# Designing an antibody against general stress protein CsbD

A lone tryptophan marks the site, in a loop between two helices of general stress protein CsbD from Hyphomicrobiaceae. The binder is an antibody Fv.

Target: MTDNAQAQKNTQTNTASPSGMRGEIEQKWGKFSHQEIRALKDNADLVSQVQSKYSLDHEEAKREVDAFANGRQL

Starting design: VH: QVQLVQSGAEVKKPGASVKVSCKASGYTFTSYAMHWVRQAPGQGLEWMGETSSNPDTTTYNEKFKGKATMTRDTSTSTAYMELSSLRSEDTAVYYCTIKDGDAGGFAYWGQGTLVTVSS VL: DIVMTQTPLSLSVTPGQPASISCRSSQSLEDPDLSIGLEWYLQKPGQSPKLLIYKVSNRASGVPDRFSGSGSGTGFTLKISRVEAEDVGVYYCFQDSHDPYTFGGGTKLEIK

This is the structural model for those sequences.
């Protein structure tokens, strides 16, 4: 994990590694199918897809994803 | 009220092609991938693939690569599946459906399009 | 491809009696991050399939509580606590834990 966390924050939550994130995405954003979650490449891709699936503008989608990720990277 | 309305039944000769349409309404078309499922007469269901607007990708079940081409037209909220080089074993009902994690799975289905291939 | 094997292939049930349908996958459907993508569908004659159960044990909206699902790993079960005439049709299990997605071969339920 090379994430320098924007909050520098942490990467060390109980599930700090990216290995918990896809399950959390499934729980938070129900419009994603399993295939779509498995295919996500990085946080920017998540921003783009959340924007499209939820009809948000880029800044709003980015804020949602940044808060969700809490410094973690896919 | 999500609705998927498919084009009507087709009868084709071997070697021809057919293009089945699936017009969506009642939801934001780009929010969900469109999936295609076939059912040969008296047989079970087979997942054929899915096509998505973002990312703009199509994923095929390997069994149907080269047979099926799945496309979308976001301006008309319509998904298409074209079957080429038709053979008698392509005779089946073809369904479009969307998978919605909040509803739990394939919660919404088109009515099915019977494609009959006979000489 | 994951093979989904259903048993029995058909069953005939007296109204009011329970029924149980088994589905076995050729590989584990467990995933370290995602929920198990095991679903059950009912297809009545002449109709499109209808979602009954998702994520192994969750009932879809509008599905009566006499339907329940269970299982893990490679073994899954759909149970109907009291079969009614409207339950007649073919039941399919389905998995989306591995690509490509696959359905079971189906189990036909009939009323005696």
């Amino acid at each position: 994990m090379t994430d320098n966390a924007q909050a520098q924050k942490n990467t060390q939550t109980n599930t700090a590694s990216p290995s918990g994130m896809r399950g959390e995405i499934e729980q938070k954003w129900g419009k994603f199918s399993h295939q779509e979650i498995r295919a996500l490449k990085d946080n920017a891709d998540l921003v783009s897809q959340v924007q499209s699936k939820y009809s948000l503008d880029h800044e709003e989608a980015k804020r949602e994803v940044d808060a969700f990720a809490n410094g973690r990277q896919l | 009220q999500v609705q998927l309305v498919q084009s009507g039944a087709e009868v084709k000769k071997p070697g021809a092609s057919v293009k089945v349409s699936c017009k969506a309404s009642g939801y934001t078309f780009t929010s969900y991938a469109m999936h295609w499922v076939r059912q040969a007469p008296g047989q079970g269901l087979e997942w054929m693939g899915e096509t998505s607007s973002n990312p703009d990708t199509t994923t095929y079940n390997e069994k149907f690569k080269g047979k099926a081409t799945m496309t979308r037209d976001t301006s008309t909220s319509t998904a298409y599946m074209e079957l080429s080089s038709l053979r008698s074993e392509d005779t089946a009902v073809y369904y479009c459906t969307i998978k919605d994690g909040d509803a739990g799975g394939f919660a919404y289905w088109g009515q099915g399009t019977l494609v009959t291939v006979s000489s | 491809d994951i093979v989904m094997t259903q048993t029995p292939l058909s069953l005939s049930v007296t109204p009011g009696q329970p029924a149980s349908i088994s589905c076995r996958s050729s590989q584990s459907l467990e995933d370290p991050d995602l929920s198990i993508g095991l679903e059950w569908y009912l297809q009545k004659p002449g109709q499109s399939p209808k979602l009954l159960i998702y994520k192994v044990s969750n009932r879809a909206s509008g599905v009566p509580d006499r339907f329940s699902g269970s299982g893990s790993g490679t073994g899954f079960t759909l149970k109907i606590s009291r079969v009614e005439a409207e339950d007649v049709g073919v039941y399919y299990c389905f998995q989306d834990s591995h690509d490509p997605y696959t359905f079971g071969g189906g189990t036909k339920l009939e009323i005696k």

Every structure and outcome here comes from computational prediction, with nothing measured in an assay. Binder residues carry H: or L: for the heavy or light chain, and target residues have no prefix. Numbering is sequential along each chain rather than by an antibody scheme. Each design is compared with the parent, the best design so far.

## Design 1: L:Leu34→Ala, L:Ser35→Asp

In CDR-L1, L:Leu34 nestles against Arg22, Glu26, His34 and Ile37, while L:Ser35 hydrogen-bonds to Glu26 through both backbone and side chain.

Substituting alanine and aspartate brings a large predicted loss, with no reliable pose. Alanine probably underfills the patch and aspartate may repel Glu26, but the two effects cannot be separated.

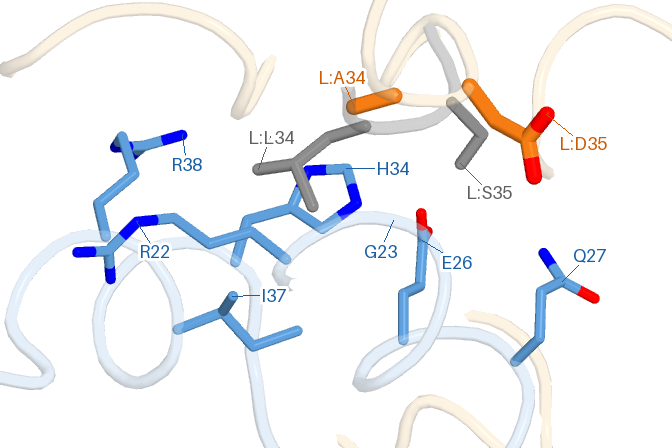
L:Leu34→Ala and L:Ser35→Asp beside Arg22, Glu26, His34 and Ile37, with old side chains gray, new ones orange and target residues blue. Only one of the repeated predictions is pictured each time, with dashes for its possible hydrogen bonds; the text counts only contacts that most of the models share.

## Design 2: H:Ser31→Trp, L:His98→Asp

H:Ser31 in CDR-H1 hydrogen-bonds with Lys53, and L:His98 in CDR-L3 only grazes Arg38.

The result is a predicted loss. The binder cannot be placed with confidence, perhaps because tryptophan is too bulky for serine's spot.

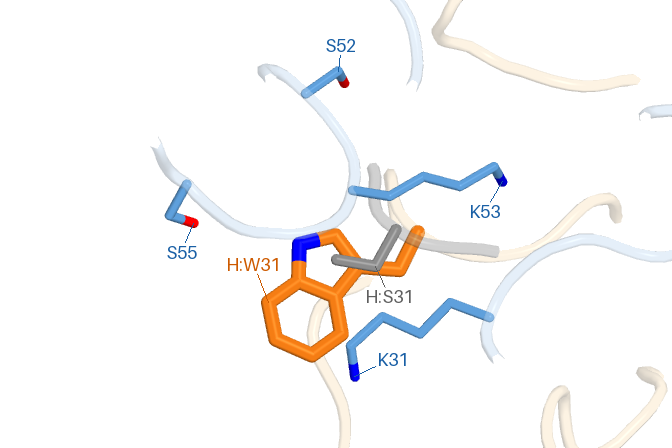
H:Ser31→Trp near Lys31, Ser52 and Lys53.

## Design 3: L:Asp96→Ala, L:Asp99→His

Both aspartates lie in CDR-L3. L:Asp96 hydrogen-bonds to His34 and, through its backbone, Arg38. L:Asp99 forms a salt bridge with Arg38.

The prediction is essentially unchanged, so the parent stays. The alanine skims His34 and the histidine rests on Gln35. L:Asp31 takes over the salt bridge to Arg38, which may compensate.

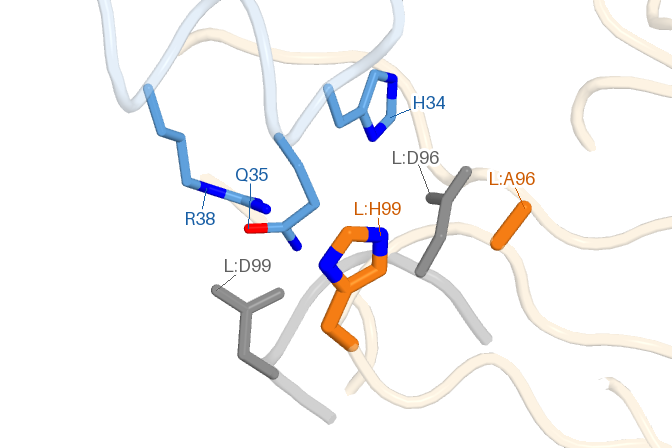
L:Asp96→Ala and L:Asp99→His with His34, Gln35 and Arg38.

## Design 4: H:Thr28→Ala, H:Asp102→Ser, H:Ala103→Asn

H:Thr28 in CDR-H1 brushes Ser55. In CDR-H3, H:Asp102 pairs backbone to backbone with Gly30, while H:Ala103 has no stable partner.

A predicted gain makes this the new parent. H:Ser102 keeps the Gly30 bond, adds bonds to the Phe32 backbone and leans on Glu26. H:Asn103 just reaches Gly30, and H:Ala28 makes no lasting contact. Fuller hydrogen bonding to the target loop plausibly outweighs a lost salt bridge between L:Lys55 and Glu26, though no substitution is tested alone.

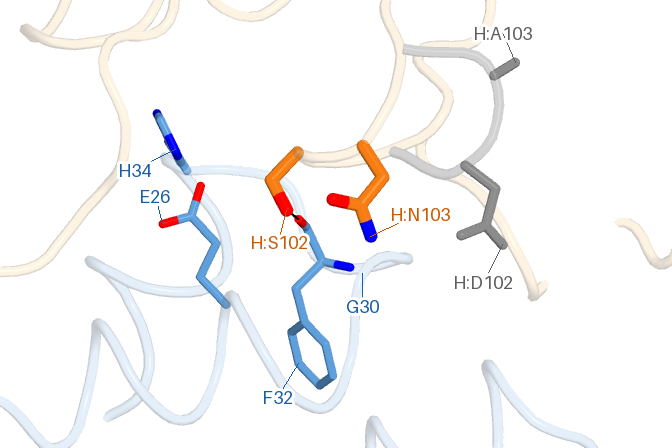
H:Asp102→Ser and H:Ala103→Asn beside Glu26, Gly30 and Phe32.

## Design 5: H:Ser31→Trp, H:Ala33→Lys

H:Ser31 bonds to the Lys53 backbone, and nearby H:Ala33 lightly touches Glu36.

The predicted loss is large, and no dependable pose emerges. Lysine could in principle pair with Glu36, but two bigger side chains probably crowd CDR-H1.

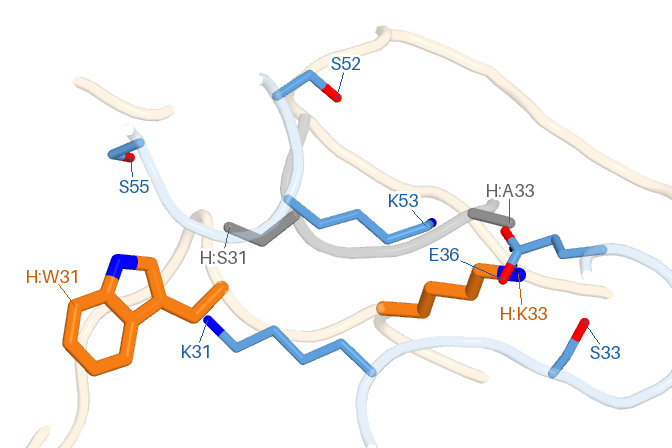
H:Ser31→Trp and H:Ala33→Lys near Lys31, Glu36 and Lys53.

## Design 6: H:Ser31→Pro, H:Glu50→Asp, L:Asp33→Tyr

H:Ser31 and L:Asp33 bond to the backbones of Lys53 and Gly20, respectively. H:Glu50 in CDR-H2 lies against Gln35, close to the like charge of Glu36.

Together the substitutions give a predicted loss. Proline contacts Ser52 and Lys53, tyrosine covers Ser19 and Gly20, and the shorter H:Asp50 loses Gln35 while remaining negative. Hydrogen bonds from H:Thr30 to Ser52 and from H:Ser52 to Glu36 disappear, which may contribute.

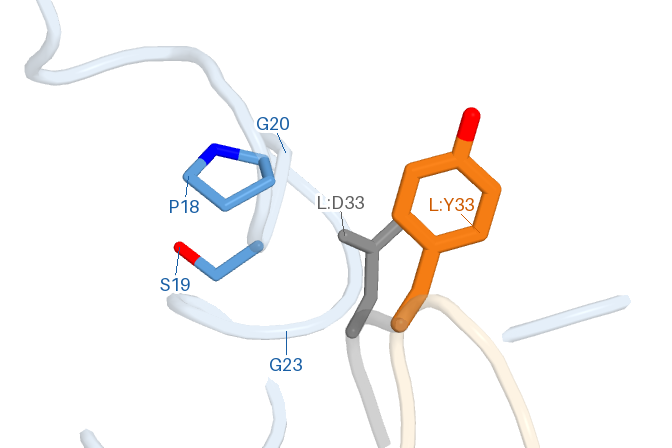
L:Asp33→Tyr beside Ser19 and Gly20.

## Design 7: H:Ser31→Asp, L:Asp96→Gln

In the parent, H:Ser31 holds the Lys53 backbone, and L:Asp96 bonds to His34 and Arg38.

This pair produces a predicted loss. H:Asp31 forms a salt bridge with Lys31, but L:Gln96 scarcely meets His34, and the pose shifts. The new charge pairing apparently fails to repay contacts lost at His34, Gln35 and Ser52.

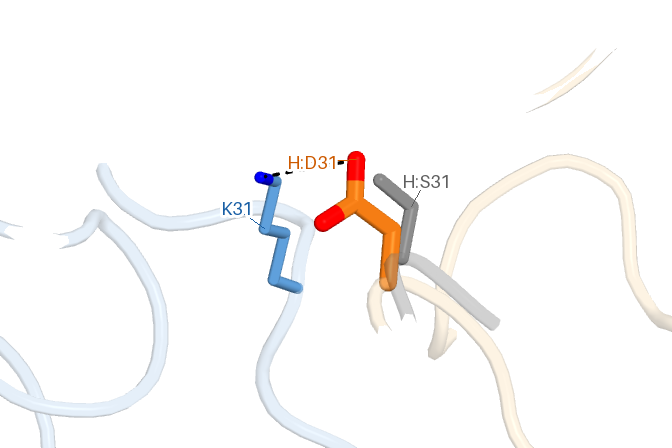
H:Ser31→Asp next to Lys31.

## Design 8: H:Tyr32→Arg, L:Leu34→Arg, L:Asp99→Ser

H:Tyr32 in CDR-H1 rests against Lys31, L:Leu34 fills the patch by Arg22 and Ile37, and L:Asp99 pairs with Arg38.

A large predicted loss follows, leaving the pose uncertain. Placing arginines beside the positive Lys31 and Arg22 is a likely cause.

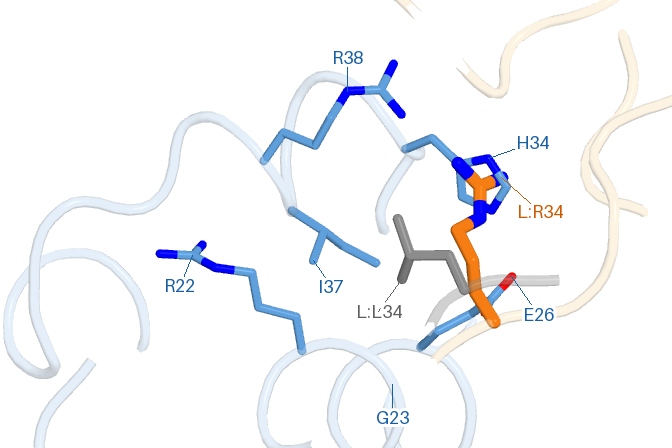
L:Leu34→Arg among Arg22, Glu26, His34 and Ile37.

## Design 9: H:Tyr32→Pro, L:Ser35→Arg

These substitutions replace the ring that meets Lys31 and the hydroxyl that bonds to Glu26.

The design suffers a large predicted loss and has no trustworthy pose. Proline may distort CDR-H1, and arginine, although opposite in charge to Glu26, may not fit where serine does.

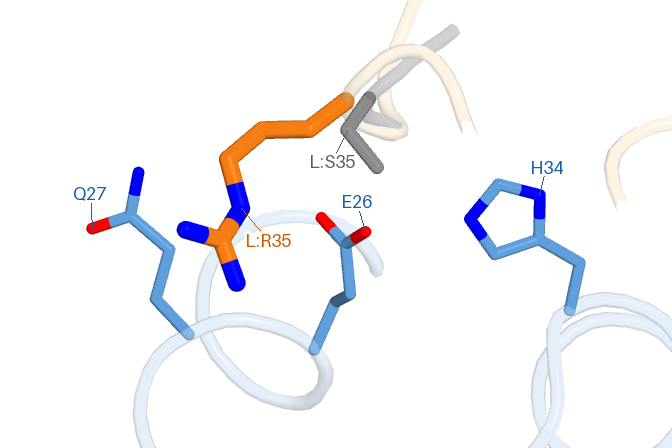
L:Ser35→Arg near Glu26, Gln27 and His34.

## Design 10: L:Ser35→Asn, L:Asp96→Glu, L:Tyr101→Arg

L:Ser35 bonds to Glu26, and L:Asp96 to His34 and Arg38. L:Tyr101 in CDR-L3 lies against Gln35 and bonds to its backbone.

The outcome is a large predicted loss. Without a credible pose, contacts cannot explain it, though disturbing three hydrogen-bonding positions at once may be too much.

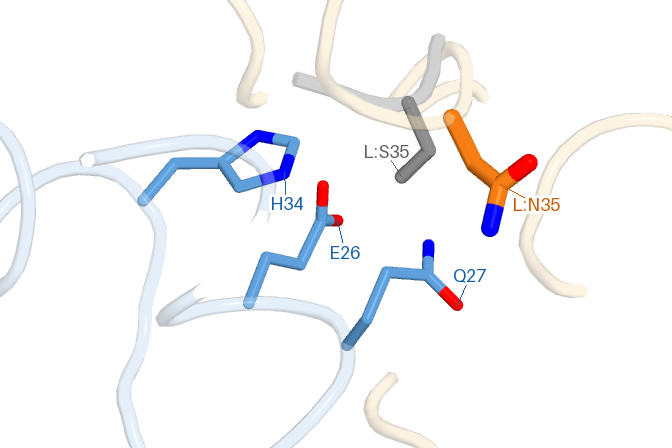
L:Ser35→Asn near Glu26, Gln27 and His34.

## Design 11: H:Glu50→Ser, L:Tyr101→Asn

Both original residues contact Gln35, and H:Glu50 holds its negative charge near Glu36.

The pair yields a predicted gain and is carried forward. H:Ser50 hydrogen-bonds to Gln35, H:Trp47 now presses against that glutamine, and L:Asn101 only brushes Arg38. Relief of repulsion with Glu36 is a plausible reason, since the aspartate in design 6 keeps the charge, but the light-chain substitution may also matter.

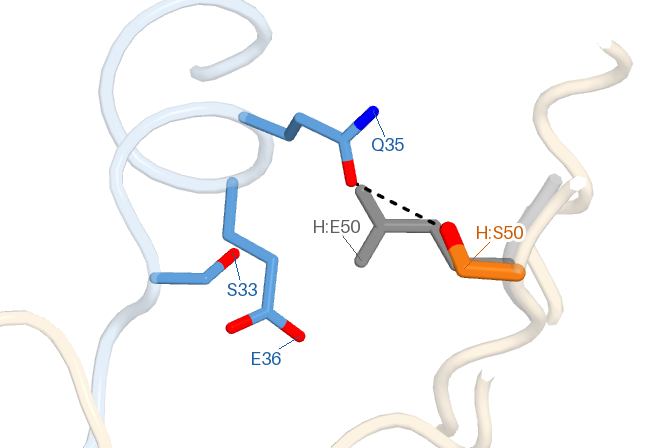
H:Glu50→Ser with Ser33, Gln35 and Glu36.

## Design 12: H:Thr30→Tyr, H:Asn54→Val

H:Thr30 in CDR-H1 and H:Asn54 in CDR-H2 hydrogen-bond to the backbone of one target helix, at Ser52 and Ser48 respectively.

Replacing them leads to a predicted loss. Tyrosine bonds to Ser55, and valine sits against Gln49, Ser52 and Lys53. These contacts seem a poor trade for the two original bonds and for the hold of H:Trp47 and H:Ser50 on Gln35, which also goes.

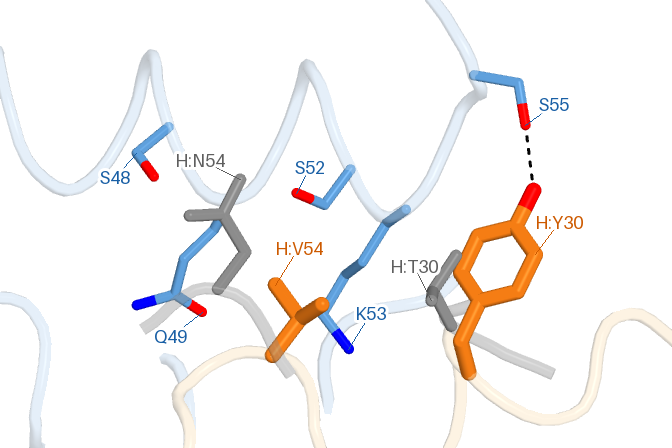
H:Thr30→Tyr and H:Asn54→Val beside Ser48, Gln49, Ser52 and Ser55.

## Design 13: H:Ser50→Val, H:Asp100→Tyr

H:Ser50 bonds to Gln35, while H:Asp100 in CDR-H3 hardly touches Gly30.

Predicted binding holds about level, and the parent is retained. Valine lies against Gln35, L:Asn101 now hydrogen-bonds to that residue, and the tyrosine finds no steady partner. This suggests that being uncharged matters more than having a hydroxyl at H:50.

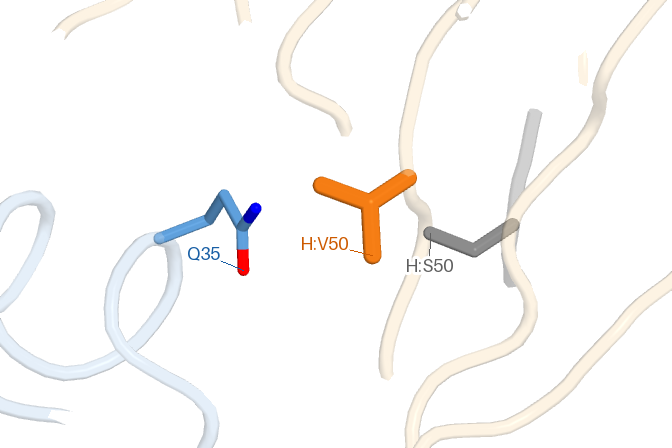
H:Ser50→Val next to Gln35.

## Design 14: H:Lys99→Gly, H:Ser102→Thr

In CDR-H3, H:Lys99 makes no persistent target contact, while H:Ser102 touches Glu26 and pairs with the backbones of Gly30 and Phe32.

This design scores a predicted gain and becomes the parent. H:Thr102 merely grazes Gly30, but H:Asn103 gains bonds to the backbones of Glu26 and Trp29. Glycine's flexibility, threonine's branching or both may reshape CDR-H3 so that the asparagine reaches in.

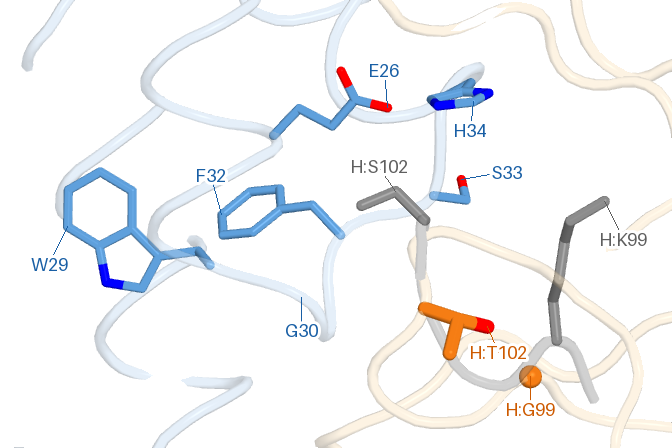
H:Lys99→Gly and H:Ser102→Thr with Glu26, Trp29, Gly30 and Phe32.

## Design 15: H:Tyr32→Phe, L:Leu34→Glu

H:Tyr32 leans on Lys31, and L:Leu34 sits among Arg22, Glu26, His34 and Ile37.

The substitutions cause a large predicted loss, with no convincing pose. Phenylalanine preserves the ring, so suspicion falls on glutamate, which replaces nonpolar packing with a like charge beside Glu26. Neither change is isolated, however.

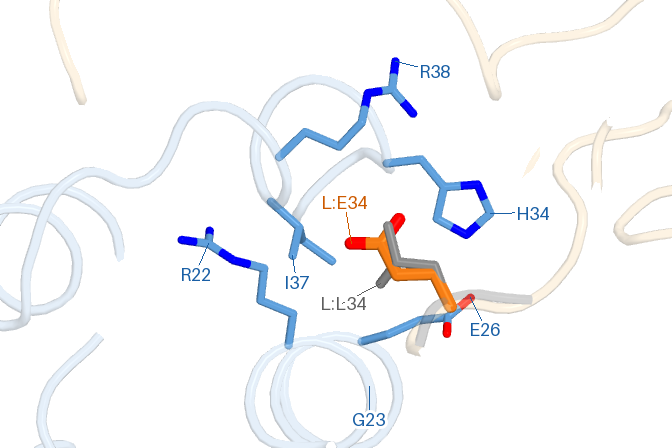
L:Leu34→Glu among Arg22, Glu26, His34 and Ile37.

## The final design

Design 14 is the best overall, a large predicted gain over the start with a confidently modelled interface. It carries H:Thr28→Ala, H:Glu50→Ser, H:Lys99→Gly, H:Asp102→Thr, H:Ala103→Asn and L:Tyr101→Asn.

Final sequence: VH: QVQLVQSGAEVKKPGASVKVSCKASGYAFTSYAMHWVRQAPGQGLEWMGSTSSNPDTTTYNEKFKGKATMTRDTSTSTAYMELSSLRSEDTAVYYCTIGDGTNGGFAYWGQGTLVTVSS VL: DIVMTQTPLSLSVTPGQPASISCRSSQSLEDPDLSIGLEWYLQKPGQSPKLLIYKVSNRASGVPDRFSGSGSGTGFTLKISRVEAEDVGVYYCFQDSHDPNTFGGGTKLEIK

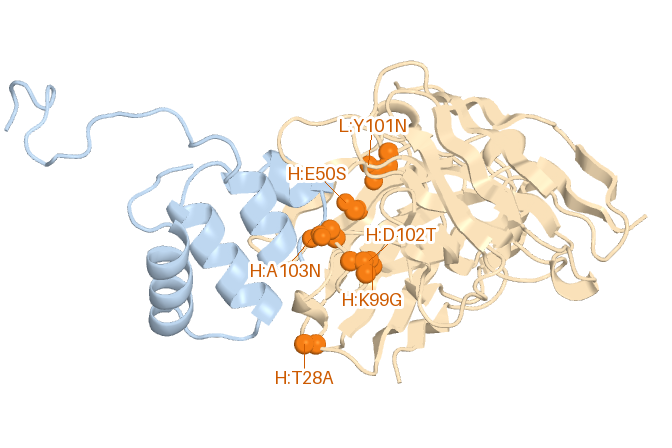
The final complex, with the target pale blue, the binder pale orange and side chains that differ from the start as orange spheres.

## What this target wants

The predictions favor a CDR-H3 that hydrogen-bonds to the target backbone around Trp29. In the final design, H:Asn103 does this at Glu26, Trp29, Gly30, Phe32 and His34. They also favor a compact, uncharged residue at H:50, facing Gln35 and Glu36.

Several starting residues appear worth keeping: nonpolar L:Leu34 in the patch by Ile37, small polar L:Ser35 on Glu26, H:Ser31 on Lys53 and aromatic H:Tyr32 on Lys31. The same goes for H:Thr30 and H:Asn54, which bond to the helix backbone. Every design altering one of these shows a predicted loss, though always alongside other substitutions. L:Asp96 and L:Asp99 engage His34 and Arg38 but tolerate at least one joint replacement.

The predictions argue against bulk at H:31 or L:35, charge at L:34 and an acidic side chain close to Glu36.